The target is a PqqD family protein from an unclassified member of Candidatus Omnitrophota.

Target sequence: MVTSGFWNRVYRKNSNFIAREIAGEIIIVPIKREAQELSAIYNLSNEVAVRIWKLINGKRTLSEIKEKILQEFDVKEQQLKKDLREFIADLEKVGAVKKK

Starting nanobody, numbered sequentially along the chain: QVQLVESGGGSVQAGGSLRLSCAASGSTFRLNAMGWFRQAPGKEREGVAALRTRLDFAYYANSVKGRFTVSLDNAKNTVYLQMNSLKPEDTALYYCAADEQPSVLLYFNEENLYWGQGTQVTVSA

Predicted structure:
């Protein structure tokens, strides 16, 4: 069981981004012009990454997301913990999610 | 030490397609991201596309949106760049890059990257 502050965090998707699912992948694009120097598109093509994205709802803690991924996929918990930390950090850095 | 070897460059007519490959060898278990940069004559080198090696979180420059796709074969430590609907302005020397640090390459930061030698892509009108 994880008891750190990170694993109790709740993230929500940023409404300044639009996400579309196409052929099992998620394409995330900013809709606001204030990020003009970041003219970039984000694509989630890994099935675990896609599932993590779908589980981010402004109510689930990161620990709850981790638990659901462990139930649904054959992945090692220690590797998932590392991957989730990096993935959430990436999404937060680009502004696609925000800590609630 | 990590070595990156690009292949797949060449000449193509506008509207055509090319697929670049970059095979990583050596101590690759620490690689965190792989991606592509390009440099056209007389221009600064720019990021094109990159992805995180474990979760395939991909990042694309807006100029290649919808035309280029980056992908990874983890079993072969090989990153690919599928380039469709090529335009003359895509003409450049394309470099493969790889990173051991979290998220540096995903923002096209060039610090402490491993680099390939580059492969030329030429798109004729």
């Amino acid at each position: 069981m994880v008891t750190s502050g990170f694993w109790n965090r709740v993230y929500r998707k940023n409404s300044n981004f639009i996400a579309r699912e196409i052929a099992g992948e998620i394409i995330i694009v900013p809709i606001k012009r204030e990020a003009q120097e970041l003219s970039a598109i984000y694509n989630l093509s890994n099935e675990v990454a896609v599932r993590i994205w779908k589980l981010i709802n402004g109510k689930r803690t990161l620990s709850e997301i981790k638990e659901k991924i462990l139930q649904e996929f054959d992945v090692k918990e220690q590797q998932l913990k590392k991957d989730l930390r990096e993935f959430i950090a990436d999404l937060e850095k680009v502004g696609a999610v925000k800590k609630k | 030490q990590v070595q990156l070897v690009e292949s797949g460059g060449g000449s193509v007519q506008a509207g055509g397609s090319l697929r670049l490959s970059c095979a990583a060898s050596g101590s690759t278990f620490r690689l965190n991201a792989m991606g592509w940069f390009r440099q056209a004559p007389g221009k600064e080198r720019e990021g094109v596309a990159a992805l995180r090696t474990r979760l395939d979180f991909a990042y694309y420059a807006n100029s290649v949106k919808g035309r280029f796709t980056v992908s990874l074969d983890n079993a072969k430590n090989t990153v690919y760049l599928q380039m469709n609907s090529l335009k003359p302005e895509d003409t450049a020397l394309y470099y493969c890059a790889a990173d051991e640090q979290p998220s540096v390459l995903l923002y096209f930061n060039e610090e402490n990257l491993y680099w390939g030698q580059g492969t030329q892509v030429t798109v004729s009108a």

Nothing here has been tested at the bench, and all structures and effects on binding are computed predictions.

What does L55F do to the starting nanobody, whose L55 in CDR2 rests against the target's helical residues V48, D83 and F87? The mutation is expected to hurt, and the starting design remains the running best. The mutant has no reliable modelled position on the target, so its contacts are unknown. A rigid aromatic ring may fit this spot less well than leucine does.

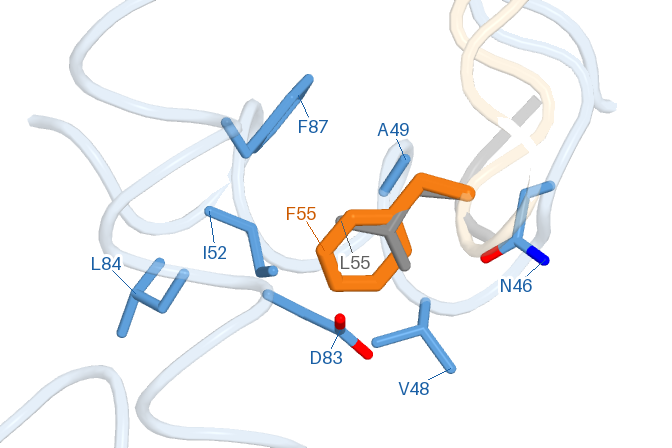
L55F near target V48, D83 and F87, with the old side chain gray, the new one orange and target residues blue. Each close-up shows one of several predicted models, with close polar atoms joined by dashes; the description keeps to bonds found in a majority of the models.

How does the nanobody fare with R52Y and S103N together? Its R52 in CDR2 forms salt bridges with target E86 and D90, while its S103 in CDR3 only grazes that same D90. The pair is predicted to weaken binding greatly, and the complex becomes uncertain. Losing a positive charge beside two acids is a plausible cause, though this mutant cannot separate the two mutations.

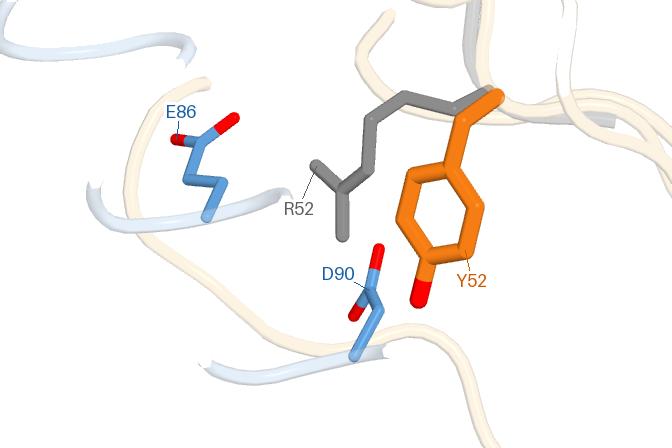
R52Y, laid onto the earlier design's pose, near target E86 and D90.

Suppose L55R is paired with F57V, replacing both the leucine and a CDR2 phenylalanine that lies against target Y42, L44, F87, D90 and L91. What follows? The combination is predicted to be very damaging, with no dependable binding arrangement. One mutation brings charge to a largely nonpolar patch and the other removes a broad ring, so either could be responsible.

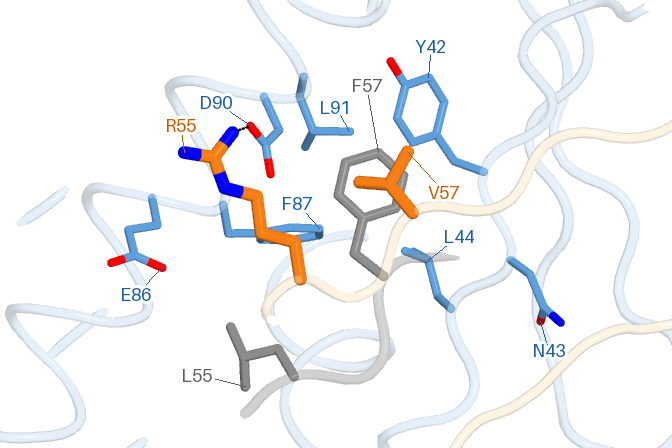
F57V and L55R with target Y42, L44, F87 and L91.

What about F57L with L106W, which exchanges that same ring for leucine and enlarges a CDR3 residue that just brushes target D90? This mutant is expected to hurt binding badly. Its placement is too uncertain to read contacts from, and the blame cannot yet be divided.

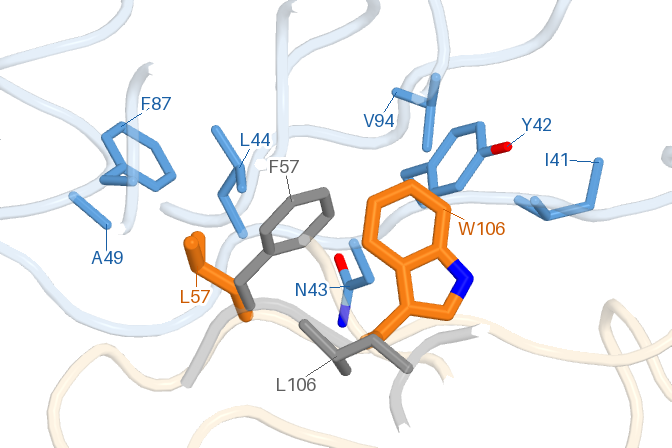
F57L and L106W, laid onto the earlier design's pose, near target Y42, L44, F87 and V94.

What happens with F57L alone, at the position that reaches from the target's strand at Y42 and L44 to its helix at F87 and L91? A large loss of binding is predicted, again without a trustworthy model of the complex. This mutation is therefore enough to account for the previous result. Leucine is hydrophobic too, but probably lacks the size and flat face needed to cover the patch.

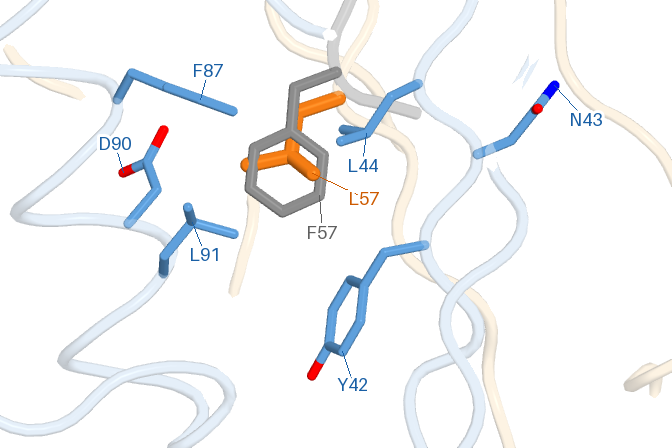
F57L with target Y42, L44, F87 and L91.

Next, D56R reverses the charge of a CDR2 residue lying against the target's S45 and N46 loop, while F57P replaces the ring next door. What is the effect? Together they are predicted to be severely damaging, and the mutant finds no settled position. Proline removes the aromatic surface and constrains the backbone, which could suffice, so little can be concluded about the arginine.

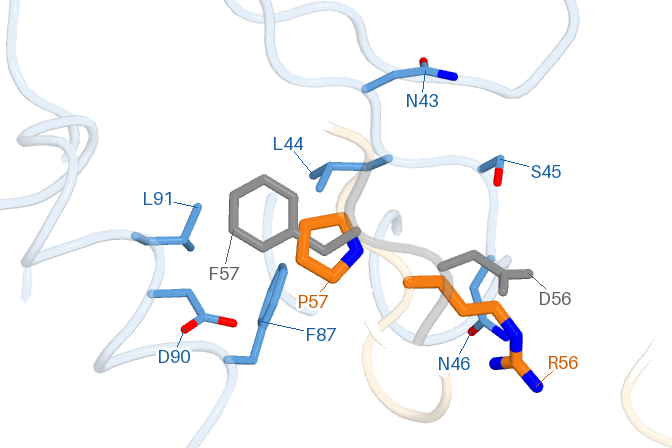
F57P and D56R, laid onto the earlier design's pose, near target S45, N46, F87 and L91.

How does D56I by itself change things, given the aspartate's contacts with target S45 and N46? It is predicted to weaken binding sharply, leaving the interface unresolved. A branched, nonpolar side chain may be a poor neighbour for this polar loop, or may disturb the shape of CDR2.

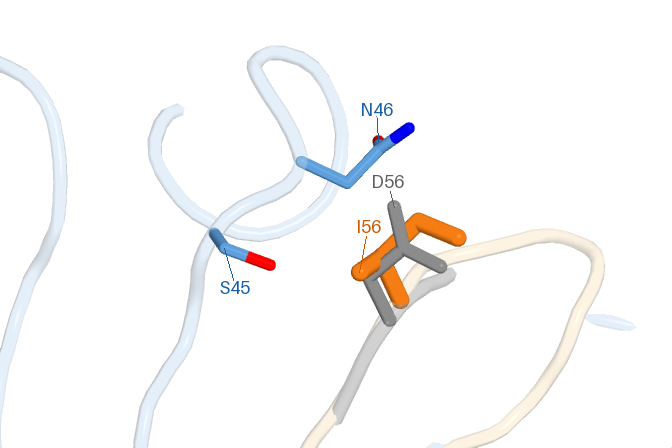
D56I beside target S45 and N46.

What does R52Y do on its own to a nanobody whose arginine pairs with target E86 and D90? The mutation is expected to hurt considerably, and no convincing complex emerges. The earlier double mutant thus did not need S103N to suffer. Tyrosine can donate a hydrogen bond, but it lacks the positive charge that these acids probably favor.

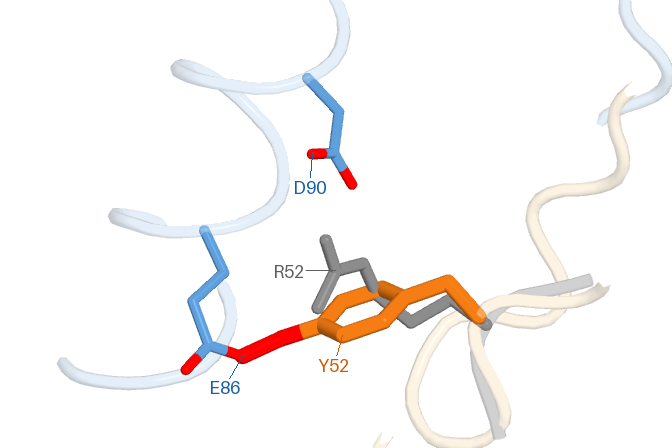
R52Y beside target E86 and D90.

Consider R52N with Y59N, which puts asparagine in place of both that arginine and a CDR2 tyrosine resting on target A40 and Y42. How does the mutant compare? It is predicted to be highly damaging, and its orientation on the target is in doubt. Both the salt bridges and an aromatic contact are given up, so the importance of the nanobody's Y59 remains untested in isolation.

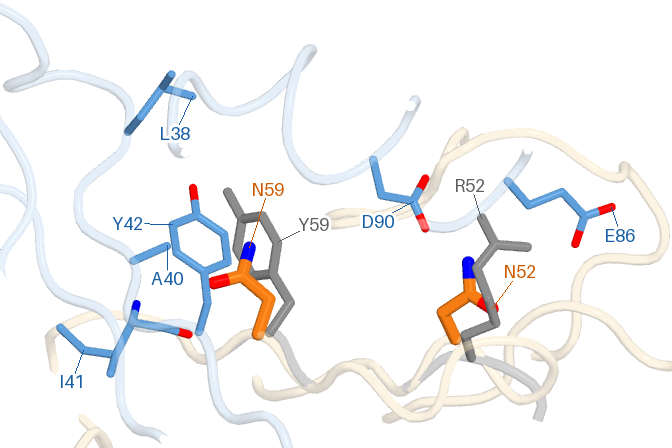
Y59N and R52N, laid onto the earlier design's pose, near target A40, Y42, E86 and D90.

What is the effect of R54Y? This CDR2 arginine forms salt bridges with target D83 and E86, and also makes a hydrogen bond to target N46 through the backbone. The mutation is predicted to weaken binding substantially, so the starting design is still the running best. No reliable contacts can be assigned, but the likely reading is that this acidic helix favors a second positive charge.

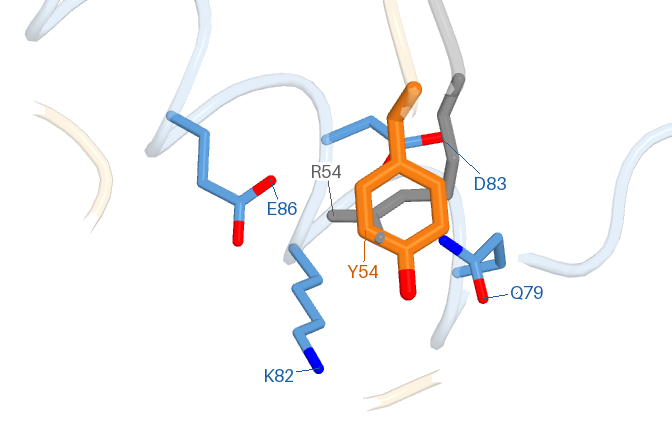
R54Y near target Q79, K82, D83 and E86.

What comes of combining Q101Y and L106W in CDR3, where the glutamine has no lasting contact with the target and the leucine only skims target D90? The pair is expected to help, and this mutant becomes the running best, with both mutations carried forward. The nanobody's W106 now lies against target Y42 and V94, its Y101 still makes no consistent contact, and its R52 loses the salt bridge to target E86. Added nonpolar contact from the tryptophan is an attractive explanation, but neither mutation is tested alone.

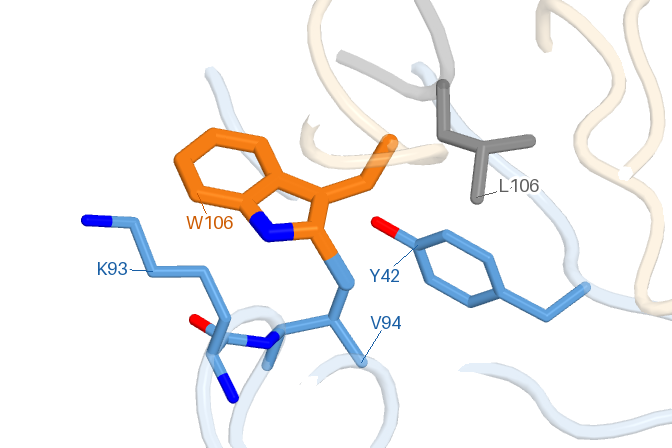
L106W near target Y42, K93 and V94, with the old binder laid onto the new pose.

How does this running best respond to V104S, at a CDR3 valine that makes only glancing contact with target K93? The mutation is predicted to be very damaging. The serine has no persistent contact with the target, while the nanobody's R52 gains packing against target D90. These small shifts do not explain so large a loss, and the valine may instead help shape CDR3.

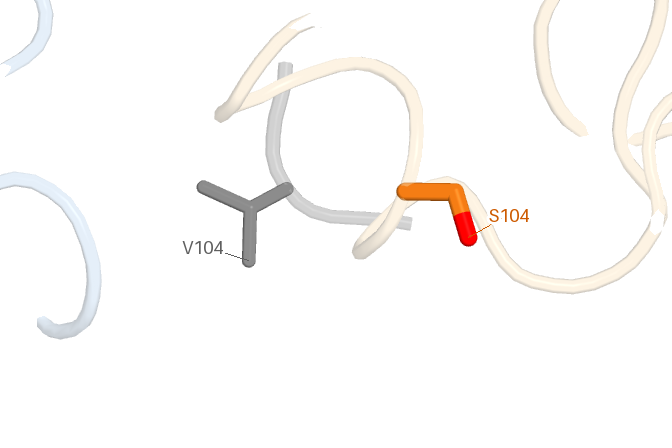
V104S, with the old binder laid onto the new pose and no target residue close enough to be drawn.

And what about D56E, which lengthens by one carbon an acid that now rests against target N46? This mutation is predicted to be advantageous and joins Q101Y and L106W in the running best. The glutamate lightly touches target N43, S45 and N46. Elsewhere in the nanobody, R52 regains packing against target E86 and W106 loses its contact with target Y42. The contacts offer no clear cause, although keeping a polar, acidic side chain may suit this site in a way that isoleucine does not.

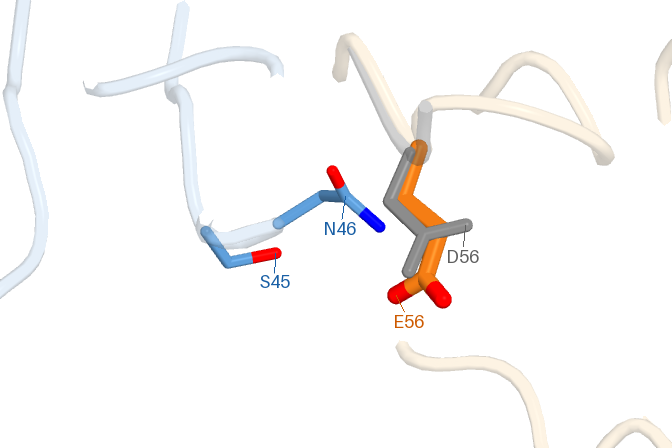
D56E beside target S45 and N46.

What if L55F and F57L now swap the leucine that meets target V48, D83 and F87 with the phenylalanine that spans target Y42, L44, F87, D90 and L91? The swap is predicted to weaken binding greatly. The nanobody's F55 adds target A49 and I52 to the old contacts, but its L57 keeps only target L44, and its R52 no longer lies against target E86. The shrunken footprint at position 57 fits the earlier results there, though both mutations may contribute.

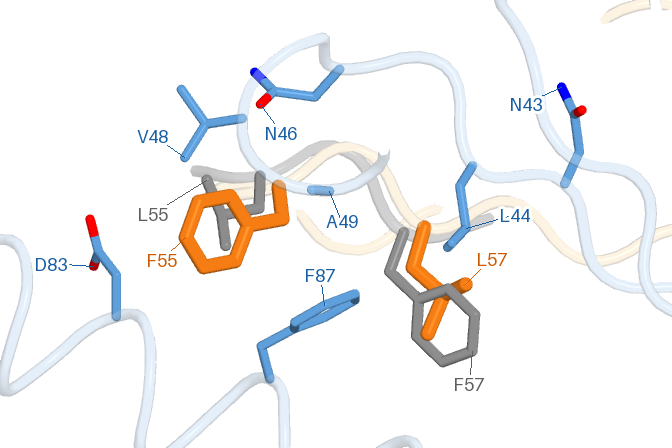
L55F and F57L with target L44, V48, A49, D83 and F87.

What does L55F do alone in this background, where the leucine still meets target V48, D83 and F87? It is expected to hurt a great deal. The ring retains all three partners and reaches target A49 and I52 as well, so lost contacts are not the explanation. As in the starting design, phenylalanine may be too bulky to sit comfortably, and touching more residues need not mean a better fit.

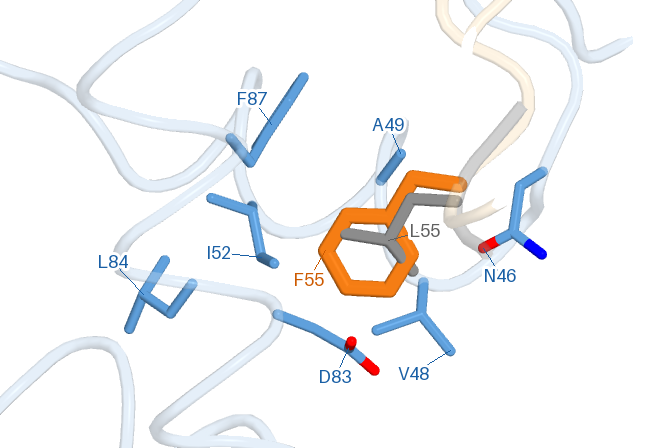
L55F among target V48, A49, I52, D83 and F87.

How do R52S and L55Q fare together? The arginine lies against target E86 and forms a salt bridge with target D90, while the leucine covers target V48, D83 and F87. This mutant is predicted to be severely damaging and cannot be placed with any certainty. It removes a charge pair and makes a hydrophobic contact polar, and either change could be costly.

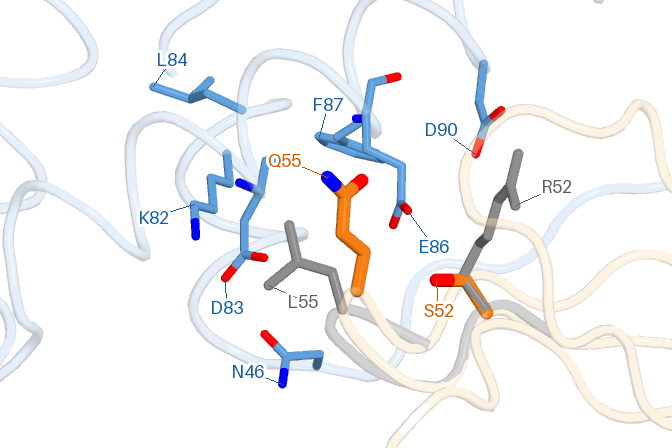
L55Q and R52S, laid onto the earlier design's pose, near target D83, E86, F87 and D90.

What happens when A58S adds a hydroxyl to a CDR2 residue whose backbone hydrogen-bonds to the backbone of target N43? The mutation is predicted to weaken binding markedly. The serine only brushes target I41, Y42 and N43, the backbone bond is no longer seen, and the nanobody's R52 loses its packing against target E86. The hydroxyl may disturb the close alignment of the two backbones.

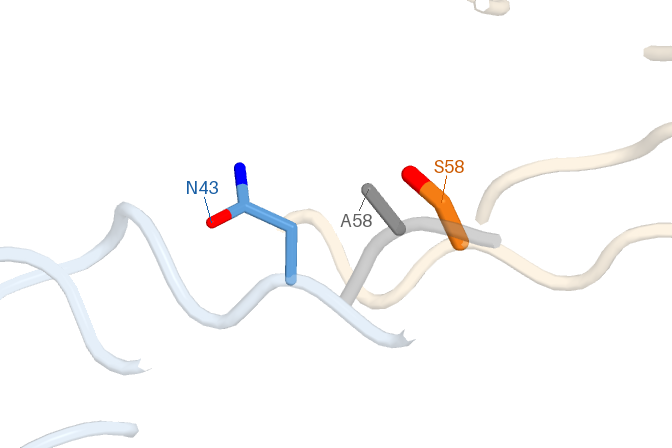
A58S beside target N43.

The best design overall carries D56E, Q101Y and L106W. It is predicted to bind far better than the starting nanobody, and its modelled interface is confident.

Final sequence: QVQLVESGGGSVQAGGSLRLSCAASGSTFRLNAMGWFRQAPGKEREGVAALRTRLEFAYYANSVKGRFTVSLDNAKNTVYLQMNSLKPEDTALYYCAADEYPSVLWYFNEENLYWGQGTQVTVSA

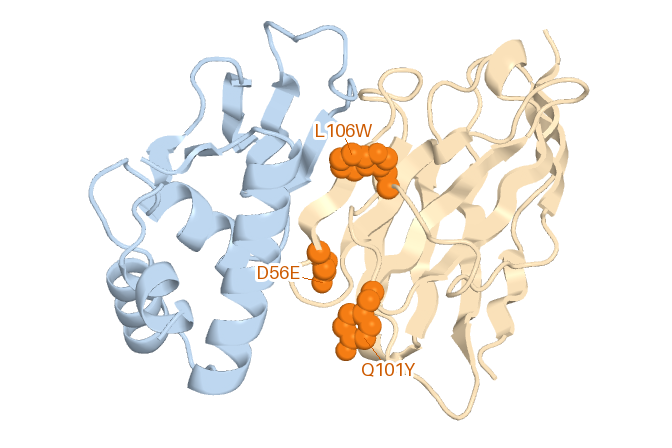
The final complex, with the target pale blue, the binder pale orange and side chains that differ from the start as orange spheres.

For this target, the predictions favor a binder whose CDR2 combines nonpolar packing with positive charge. Nanobody F57 supplies a broad aromatic ring over target Y42, L44, F87 and L91, and nanobody L55 supplies a medium-sized aliphatic side chain beside target V48 and F87. The binder's R52 and R54 pair with target D90 and D83, respectively, while its N32 in CDR1 hydrogen-bonds to target E86.

Along the target's strand, the modelled interface uses backbone hydrogen bonds from nanobody A58 to target N43 and from nanobody Y60 to target I41, flanked by packing from the binder's Y59 and K65. Glutamate is the preferred residue among those tried at binder position 56. In CDR3, the predictions favor keeping V104, along with W106 against target V94, whose benefit is shown only together with Y101.

The changes to avoid in the binder, by these predictions, are replacing either arginine with a neutral residue, shrinking F57, enlarging L55 to phenylalanine, putting isoleucine at position 56, and introducing serine at 58 or 104.